# Designing a helical minibinder for ribosomal protein uS17

The binder covers a stretch of β-strands and neighbouring loops on bacterial small ribosomal subunit protein uS17. Much of this surface is polar and rich in lysine, while one loop presents histidine, proline, leucine and tyrosine side chains. Two helices of the 94-residue binder lie across it.

Target sequence: MERNSRKVIIGNVVSNKMDKTIVVEVATFVSHPLYKKQMKKTTKFKAHDENNECLIGDRVKIMETRPLSREKRWRLVEILERVK

Starting binder sequence: HELEEEIEEDEALIARLMARFMRVAGQFEASQDRYDAAMEALMDMGDSKERDRLVDRTSDAHEATQDRLLAELDRLFAQVQAVRARLARRRAQQ

Predicted structure:
């Protein structure tokens, strides 16, 4: 539907137990109208890892893509930092 | 006289809801801090199936806690907004 932007986000891999699928956890900061400072929130995203190359703890960049399944709308672009 | 009592009651209720909101927001922040520390410690354990299992369970438990606390904040906000609207209407009747 929309083709004018592809979002890229950075997070940490928290699961790689499914074939060609990683779960990436991304920190975001949200405001609540009654609370005067931002709160750190974490959100999980499922992403495609074609070659099963990610390890839990890796810091990765993922990019929005067409839906590969009901829950998988992201794909691995790059491993930024390897765990350790 | 009666209207003034209703206004004072609404003001007191808002104060109580705000106090509850601030406590839940503190719980949310504390939970996030505990989660960050737990995950850092787990990543320091090194790569193993046991560590991976603990990461999975810890992240799932935190997600549930985070969702519960955010839902409570949203509920308290809606309550504050409703009482504020009622208070504004009552003040306009004076």

All structures and binding outcomes here come from computed models of the complex and their scoring, not from experiment. Each candidate is made from the best design so far and compared with it. Changes are always to the binder.

## Candidate 1

With alanine 25 to tyrosine, glutamine 32 to tryptophan, aspartate 36 to threonine and glutamine 66 to asparagine, predicted affinity decreases sharply. The original residues meet target Tyr35 and the strand from Lys40 to Thr42. No reliable pose emerges, so crowding by the new rings and loss of the salt bridge to target Lys40 are only possible causes.

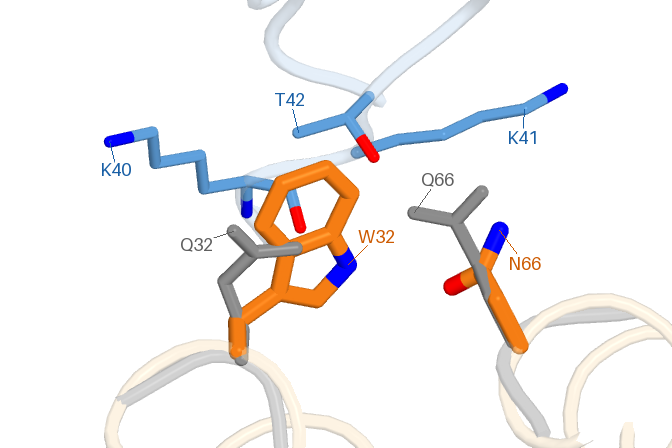
Glutamine 32 to tryptophan and glutamine 66 to asparagine, overlaid on the earlier pose near target Lys40, Lys41 and Thr42, with old side chains gray, new ones orange and target residues blue. Only one of the repeated predictions is pictured each time, with dashes for its possible hydrogen bonds; the text goes by what most predictions agree on, which may be fewer bonds.

## Candidate 2

Tyrosine 35 to isoleucine, glutamate 63 to threonine, leucine 73 to phenylalanine and arginine 84 to glutamate give a far poorer predicted binder. Its placement is uncertain. Isoleucine cannot keep the tyrosine's hydrogen bond to target Glu25, nor threonine the salt bridge to target Lys44, and either loss could matter.

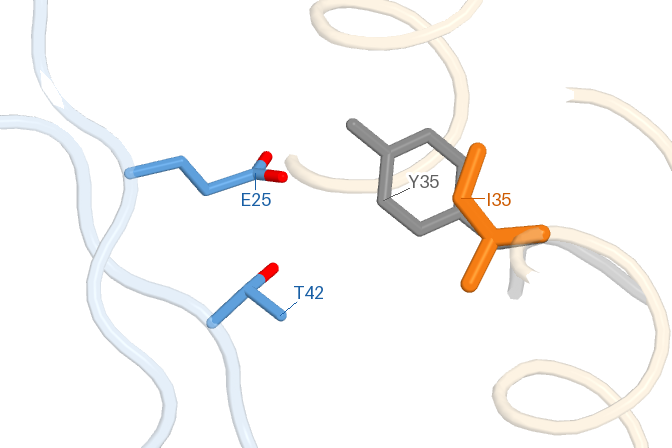
Tyrosine 35 to isoleucine, overlaid on the earlier pose near target Glu25 and Thr42.

## Candidate 3

This candidate carries methionine 18 to tryptophan, methionine 43 to tyrosine, glutamate 63 to arginine and phenylalanine 77 to tyrosine, and is predicted to bind much worse. The model cannot place it with confidence. Charge reversal is one suspect, since binder Glu63 pairs with target Lys44, which arginine would tend to repel.

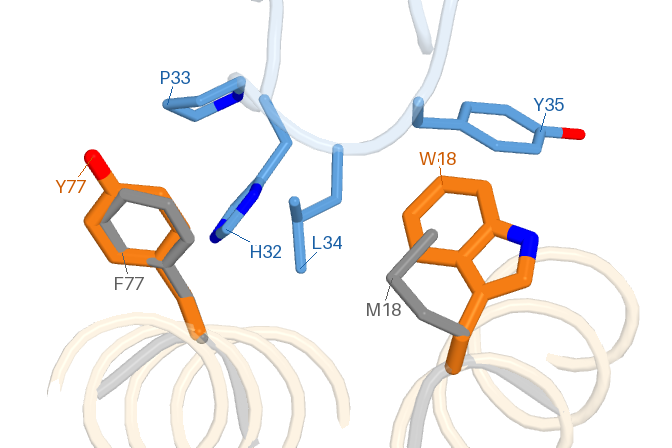
Phenylalanine 77 to tyrosine and methionine 18 to tryptophan, overlaid on the earlier pose beside target His32 to Tyr35.

## Candidate 4

Glutamine 66 to glutamate with valine 80 to isoleucine is inferior by the score. The glutamate keeps the hydrogen bonds to target Thr42, and the isoleucine still rests against target Leu34, so the contacts do not explain the decline.

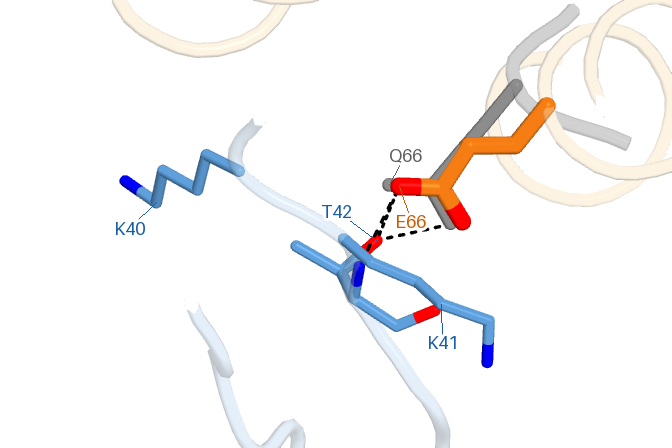
Glutamine 66 to glutamate beside target Lys40, Lys41 and Thr42.

## Candidate 5

Alanine 82 to arginine leaves predicted affinity essentially unchanged. Neither side chain at this helix 2 position makes lasting contact with the target. The starting design remains the best design so far.

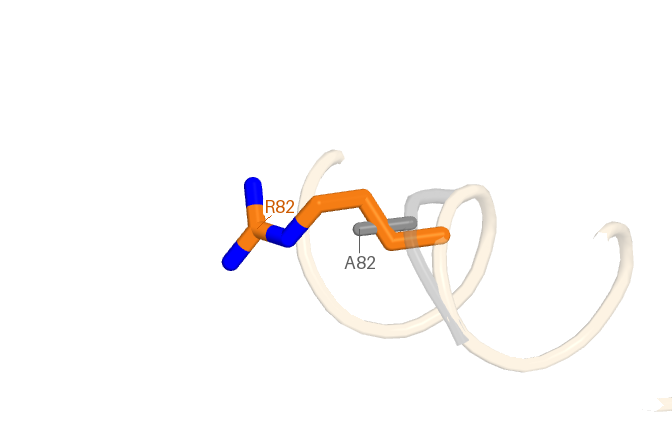
Alanine 82 to arginine, with no target residue near enough to draw.

## Candidate 6

After methionine 22 to serine and serine 59 to arginine, the design is predicted to bind far worse. No dependable pose results. Binder Met22 originally lies against target Tyr35, and binder Ser59 hydrogen-bonds to target Lys44, where a long, positive arginine may suit neither the space nor the charge.

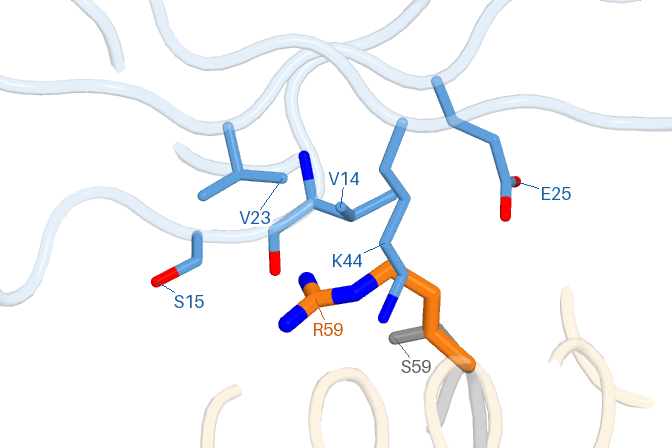
Serine 59 to arginine, overlaid on the earlier pose near target Val14, Glu25 and Lys44.

## Candidate 7

Combining glutamine 66 to lysine with phenylalanine 77 to leucine makes a much poorer predicted binder. The leucine retains contact with target His32, Pro33 and Leu34. The lysine keeps only a backbone hydrogen bond to target Thr42 and no longer packs against target Lys41, whose like charge may repel it.

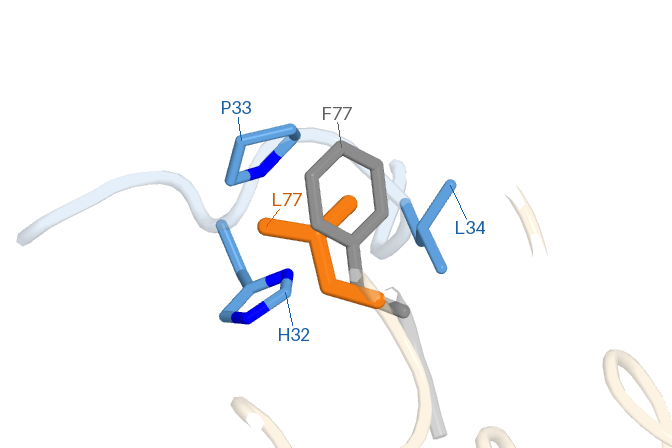
Phenylalanine 77 to leucine beside target His32, Pro33 and Leu34.

## Candidate 8

Methionine 39 to arginine is about level by the score. The helix 1 methionine only grazes target Val14, whereas arginine forms a salt bridge with target Glu25. Binder Met43 meanwhile loses contact with target Gly57, which may offset the gain. The change is not kept.

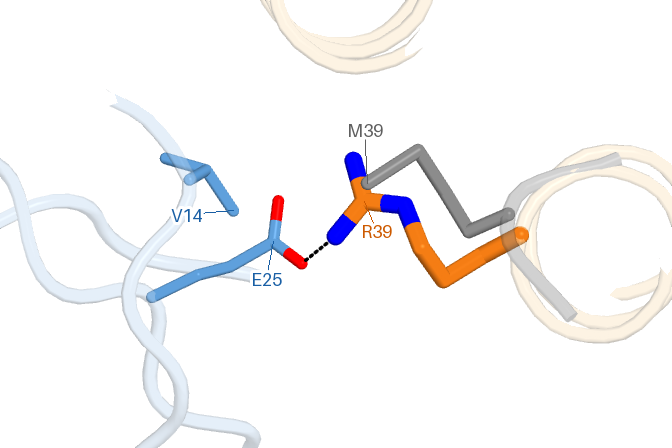
Methionine 39 to arginine near target Val14 and Glu25.

## Candidate 9

Predicted affinity decreases greatly with phenylalanine 28 to glutamate, glutamate 29 to aspartate, aspartate 36 to glutamate and leucine 70 to valine. The pose is unreliable. Binder Phe28 and Leu70 originally pack against target Lys41, while the acids pair with target Lys37 and Lys40. Conserving their charges may not conserve that geometry.

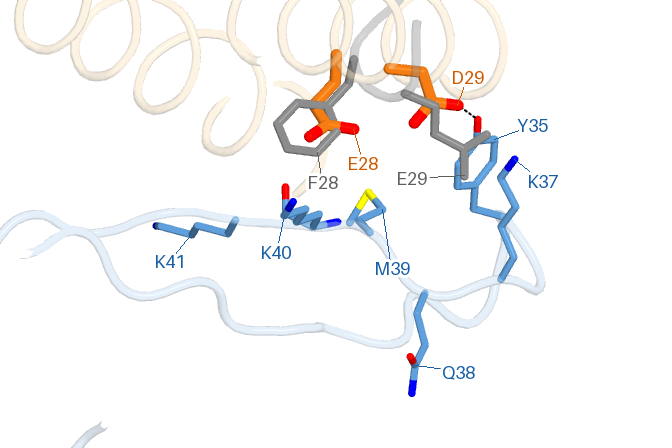
Glutamate 29 to aspartate and phenylalanine 28 to glutamate near target Tyr35 and Lys37 to Lys41.

## Candidate 10

Phenylalanine 21 to lysine plus valine 80 to methionine is far inferior by the score. Both original residues touch target Leu34, and the phenylalanine also meets target His32 and Tyr35. A charge probably suits this largely nonpolar patch poorly, though there is no trustworthy pose to confirm it.

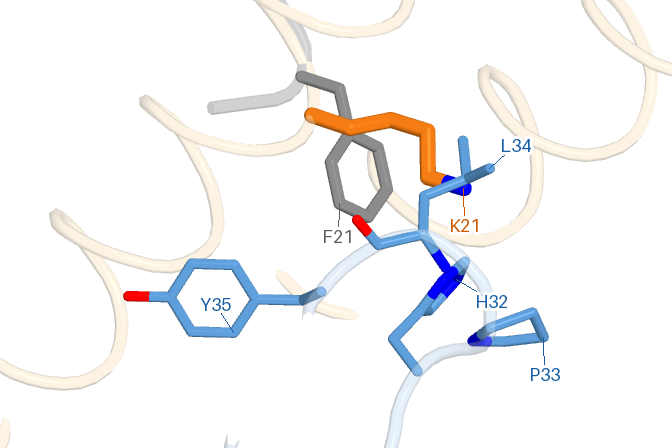
Phenylalanine 21 to lysine, overlaid on the earlier pose beside target His32 to Tyr35.

## Candidate 11

With methionine 18 to tryptophan and tyrosine 35 to histidine, the design is predicted to bind about equally well. Tryptophan keeps the contact with target Leu34, and histidine preserves the hydrogen bond to target Glu25, though not the packing. Nearby, target Thr42 gains a hydrogen bond from binder Gln32 and loses its side-chain bond to binder Gln66. Neither change is kept.

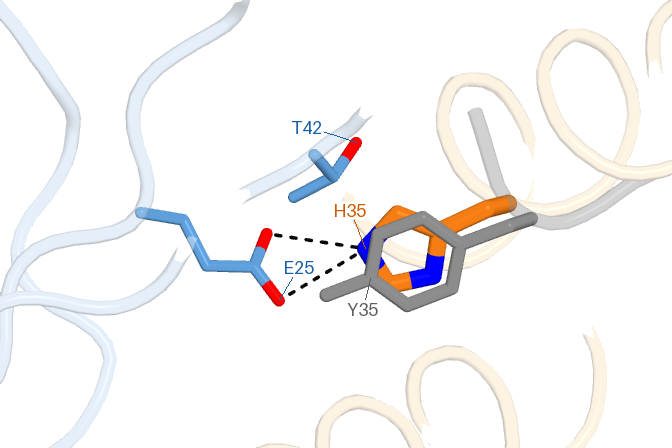
Tyrosine 35 to histidine near target Glu25 and Thr42.

## Candidate 12

Phenylalanine 21 to tyrosine, glutamine 66 to leucine, phenylalanine 77 to valine and valine 80 to isoleucine produce a poorer predicted binder. The tyrosine adds hydrogen bonds to the target's His32–Tyr35 loop. However, leucine cannot hydrogen-bond to target Thr42, the valine misses target His32, and binder Met18 leaves target Leu34. These losses may outweigh the additions.

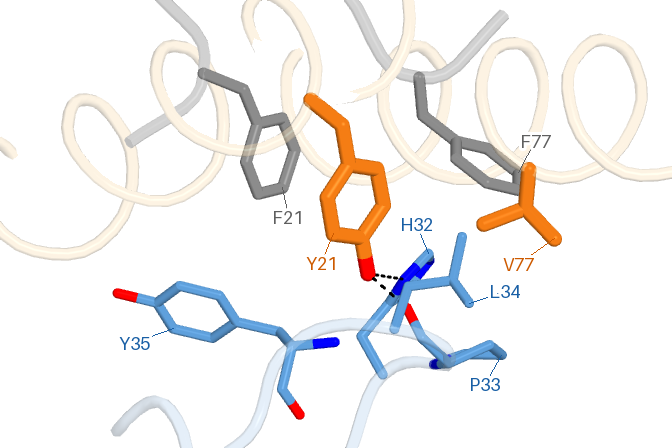
Phenylalanine 21 to tyrosine and phenylalanine 77 to valine beside target His32 to Tyr35.

## Candidate 13

Glutamine 66 to glycine, on its own, is predicted to bind worse. Packing against target Lys41 and hydrogen bonding to target Thr42 disappear, as does binder Met43's contact with target Gly57. This suggests that the glutamine helps secure helix 2 to the strand, although glycine can also destabilize a helix.

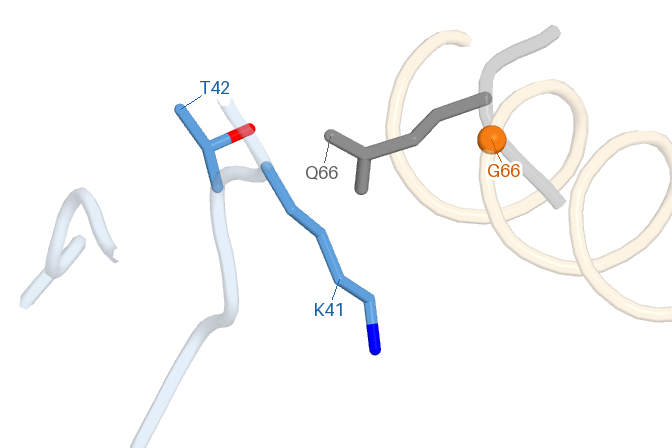
Glutamine 66 to glycine beside target Lys41 and Thr42.

## Candidate 14

With methionine 39 to arginine, valine 55 to threonine, aspartate 56 to glutamate and phenylalanine 77 to histidine, predicted affinity increases. The arginine pairs with target Glu25, and the glutamate trades a salt bridge to target Lys17 for a hydrogen bond to target Ser15 and packing against Ser15 and Ile56. The threonine and histidine keep their predecessors' contacts.

Binder Ser59 also gains a hydrogen bond to target Glu25, and the Thr42 side chain of the target switches from binder Gln66 to Gln32. Since the arginine alone is neutral, the gain presumably needs at least one other change. All four carry forward in the new best design so far.

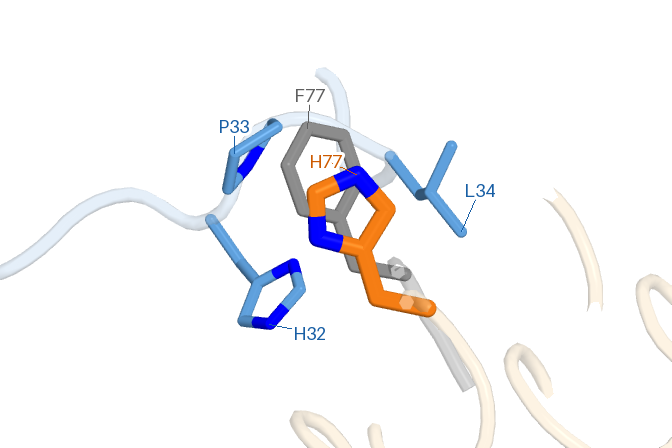
Phenylalanine 77 to histidine beside target His32, Pro33 and Leu34.

## Candidate 15

Glutamine 32 to methionine is superior by the score and is kept. The glutamine packs against target Lys40 and hydrogen-bonds to target Thr42, whereas methionine packs against both, and binder His62 now bonds to the threonine. A flexible nonpolar chain probably suits the carbon-rich parts of these residues while a neighbour satisfies the hydroxyl.

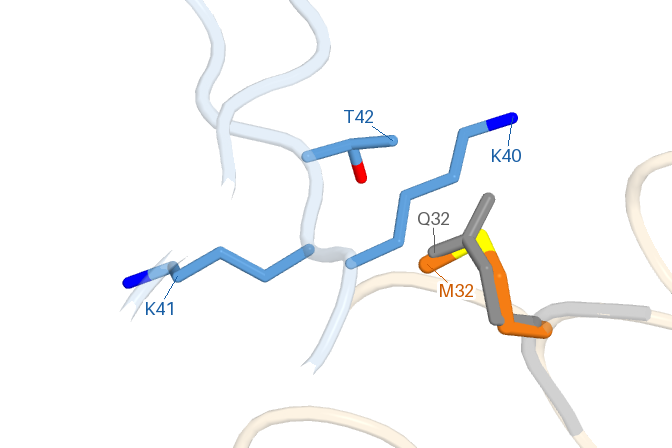
Glutamine 32 to methionine beside target Lys40, Lys41 and Thr42.

## Candidate 16

Changing glutamate 56 to phenylalanine yields a poorer predicted binder. In the best design so far, this glutamate both hydrogen-bonds to target Ser15 and forms a salt bridge with target Lys17. The ring packs against target Ser15, Val23 and Lys44 instead, which apparently does not repay the lost polar interactions.

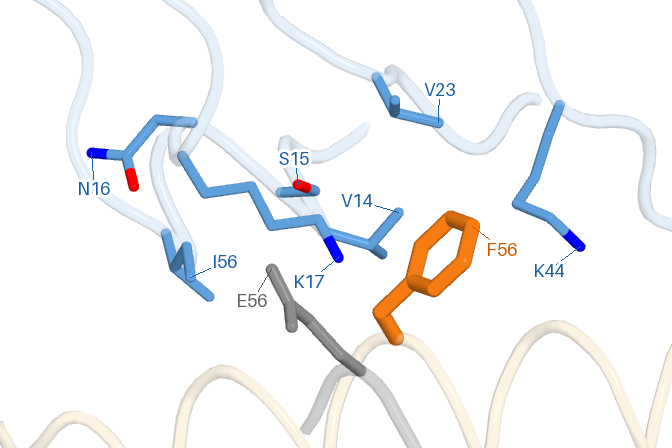
Glutamate 56 to phenylalanine near target Ser15, Lys17, Val23, Lys44 and Ile56.

## Candidate 17

Methionine 22 to glutamate, phenylalanine 28 to alanine, leucine 70 to glutamine and glutamate 72 to glutamine make little difference to predicted affinity. Packing against target Tyr35, Met39 and Lys41 thins, binder Glu56 loses its salt bridge to target Lys17, and position 72 stays clear of the target. These contacts appear dispensable in this design, but the changes are not kept.

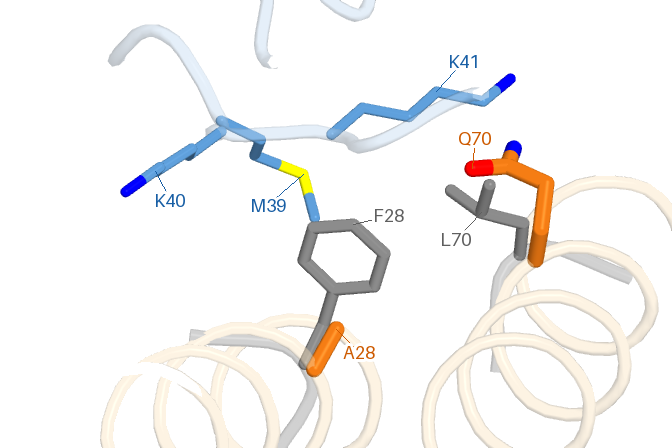
Phenylalanine 28 to alanine and leucine 70 to glutamine near target Met39, Lys40 and Lys41.

## Candidate 18

Phenylalanine 28 to tyrosine together with aspartate 47 to leucine is predicted to bind better. The tyrosine gives up packing against target Lys41 but stays on target Met39 and hydrogen-bonds to the backbone of target Lys40. In the binder's loop, leucine reaches target Val83 and Lys84, where aspartate has no stable contact.

Binder Arg51 also bonds to the backbone of target Ile56, and binder Gln66 regains its side-chain bond to target Thr42, while binder Glu29 loses its salt bridge to target Lys37. Either change could account for the gain, and both enter the best design so far.

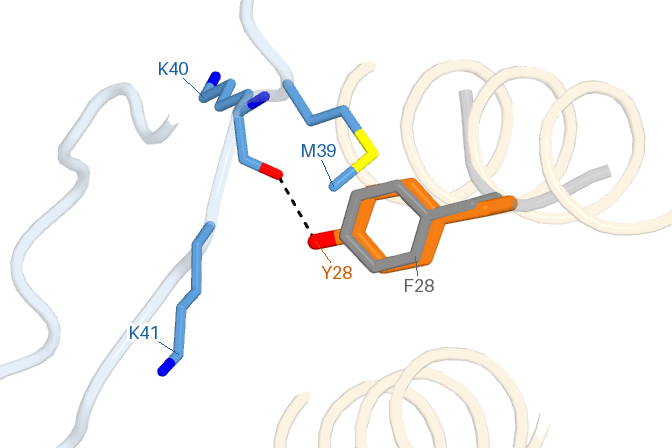
Phenylalanine 28 to tyrosine beside target Met39, Lys40 and Lys41.

## Candidate 19

Phenylalanine 21 to histidine, arginine 39 to proline, glutamine 66 to leucine and histidine 77 to phenylalanine give a design that is predicted to bind much worse. Its pose is uncertain. Proline cannot pair with target Glu25 and may kink helix 1, while leucine cannot hydrogen-bond to target Thr42.

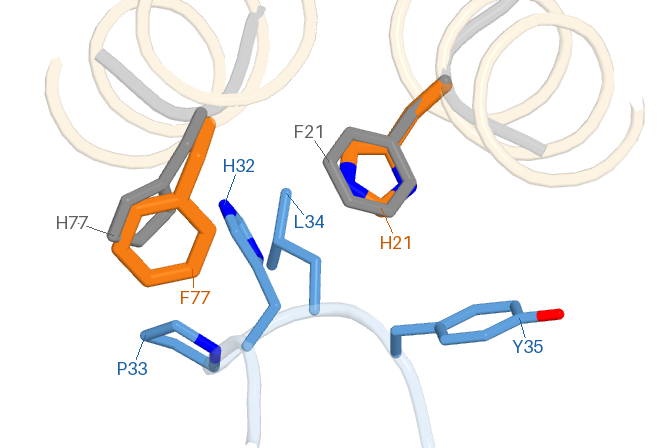
Phenylalanine 21 to histidine and histidine 77 to phenylalanine, overlaid on the earlier pose beside target His32 to Tyr35.

## The resulting design

Candidate 18 is the best overall, with a confidently modelled interface and far higher predicted affinity than the start. It carries binder Tyr28, Met32, Arg39, Leu47, Thr55, Glu56 and His77.

Final binder sequence: HELEEEIEEDEALIARLMARFMRVAGQYEASMDRYDAAREALMDMGLSKERDRLTERTSDAHEATQDRLLAELDRLHAQVQAVRARLARRRAQQ

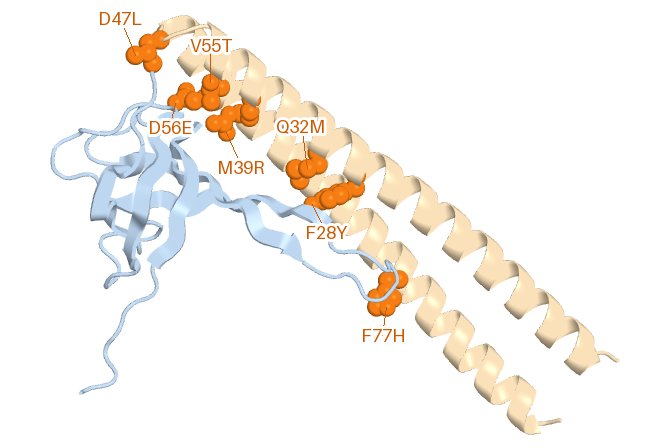
The final complex, with the target pale blue, the binder pale orange and side chains that differ from the start as orange spheres.

## What the target wants from a binder

The predictions favor covering the target's His32–Tyr35 loop with rings and nonpolar side chains, chiefly binder Phe21 and His77, supported by Met18 and Val80. Along the target strand from Met39 to Thr42, they favor methionine at binder position 32 and glutamine at 66, each supported by a single-change comparison. Binder Tyr28 and Leu47 help as a pair, adding a backbone hydrogen bond and nonpolar contact at the edge of the site.

Elsewhere, the favored design matches polar groups. Binder Tyr35, Arg39 and Ser59 surround target Glu25, binder Glu56 bonds to target Ser15, and binder Asp36, Asp60 and Glu63 pair with target Lys40 and Lys44.

The predictions argue against phenylalanine at binder position 56 and glycine at 66. With less certainty, because the changes come in groups, they also discourage other replacements of binder Gln66, lysine at 21, proline within a helix, and positive side chains at 59 or 63, facing target Lys44.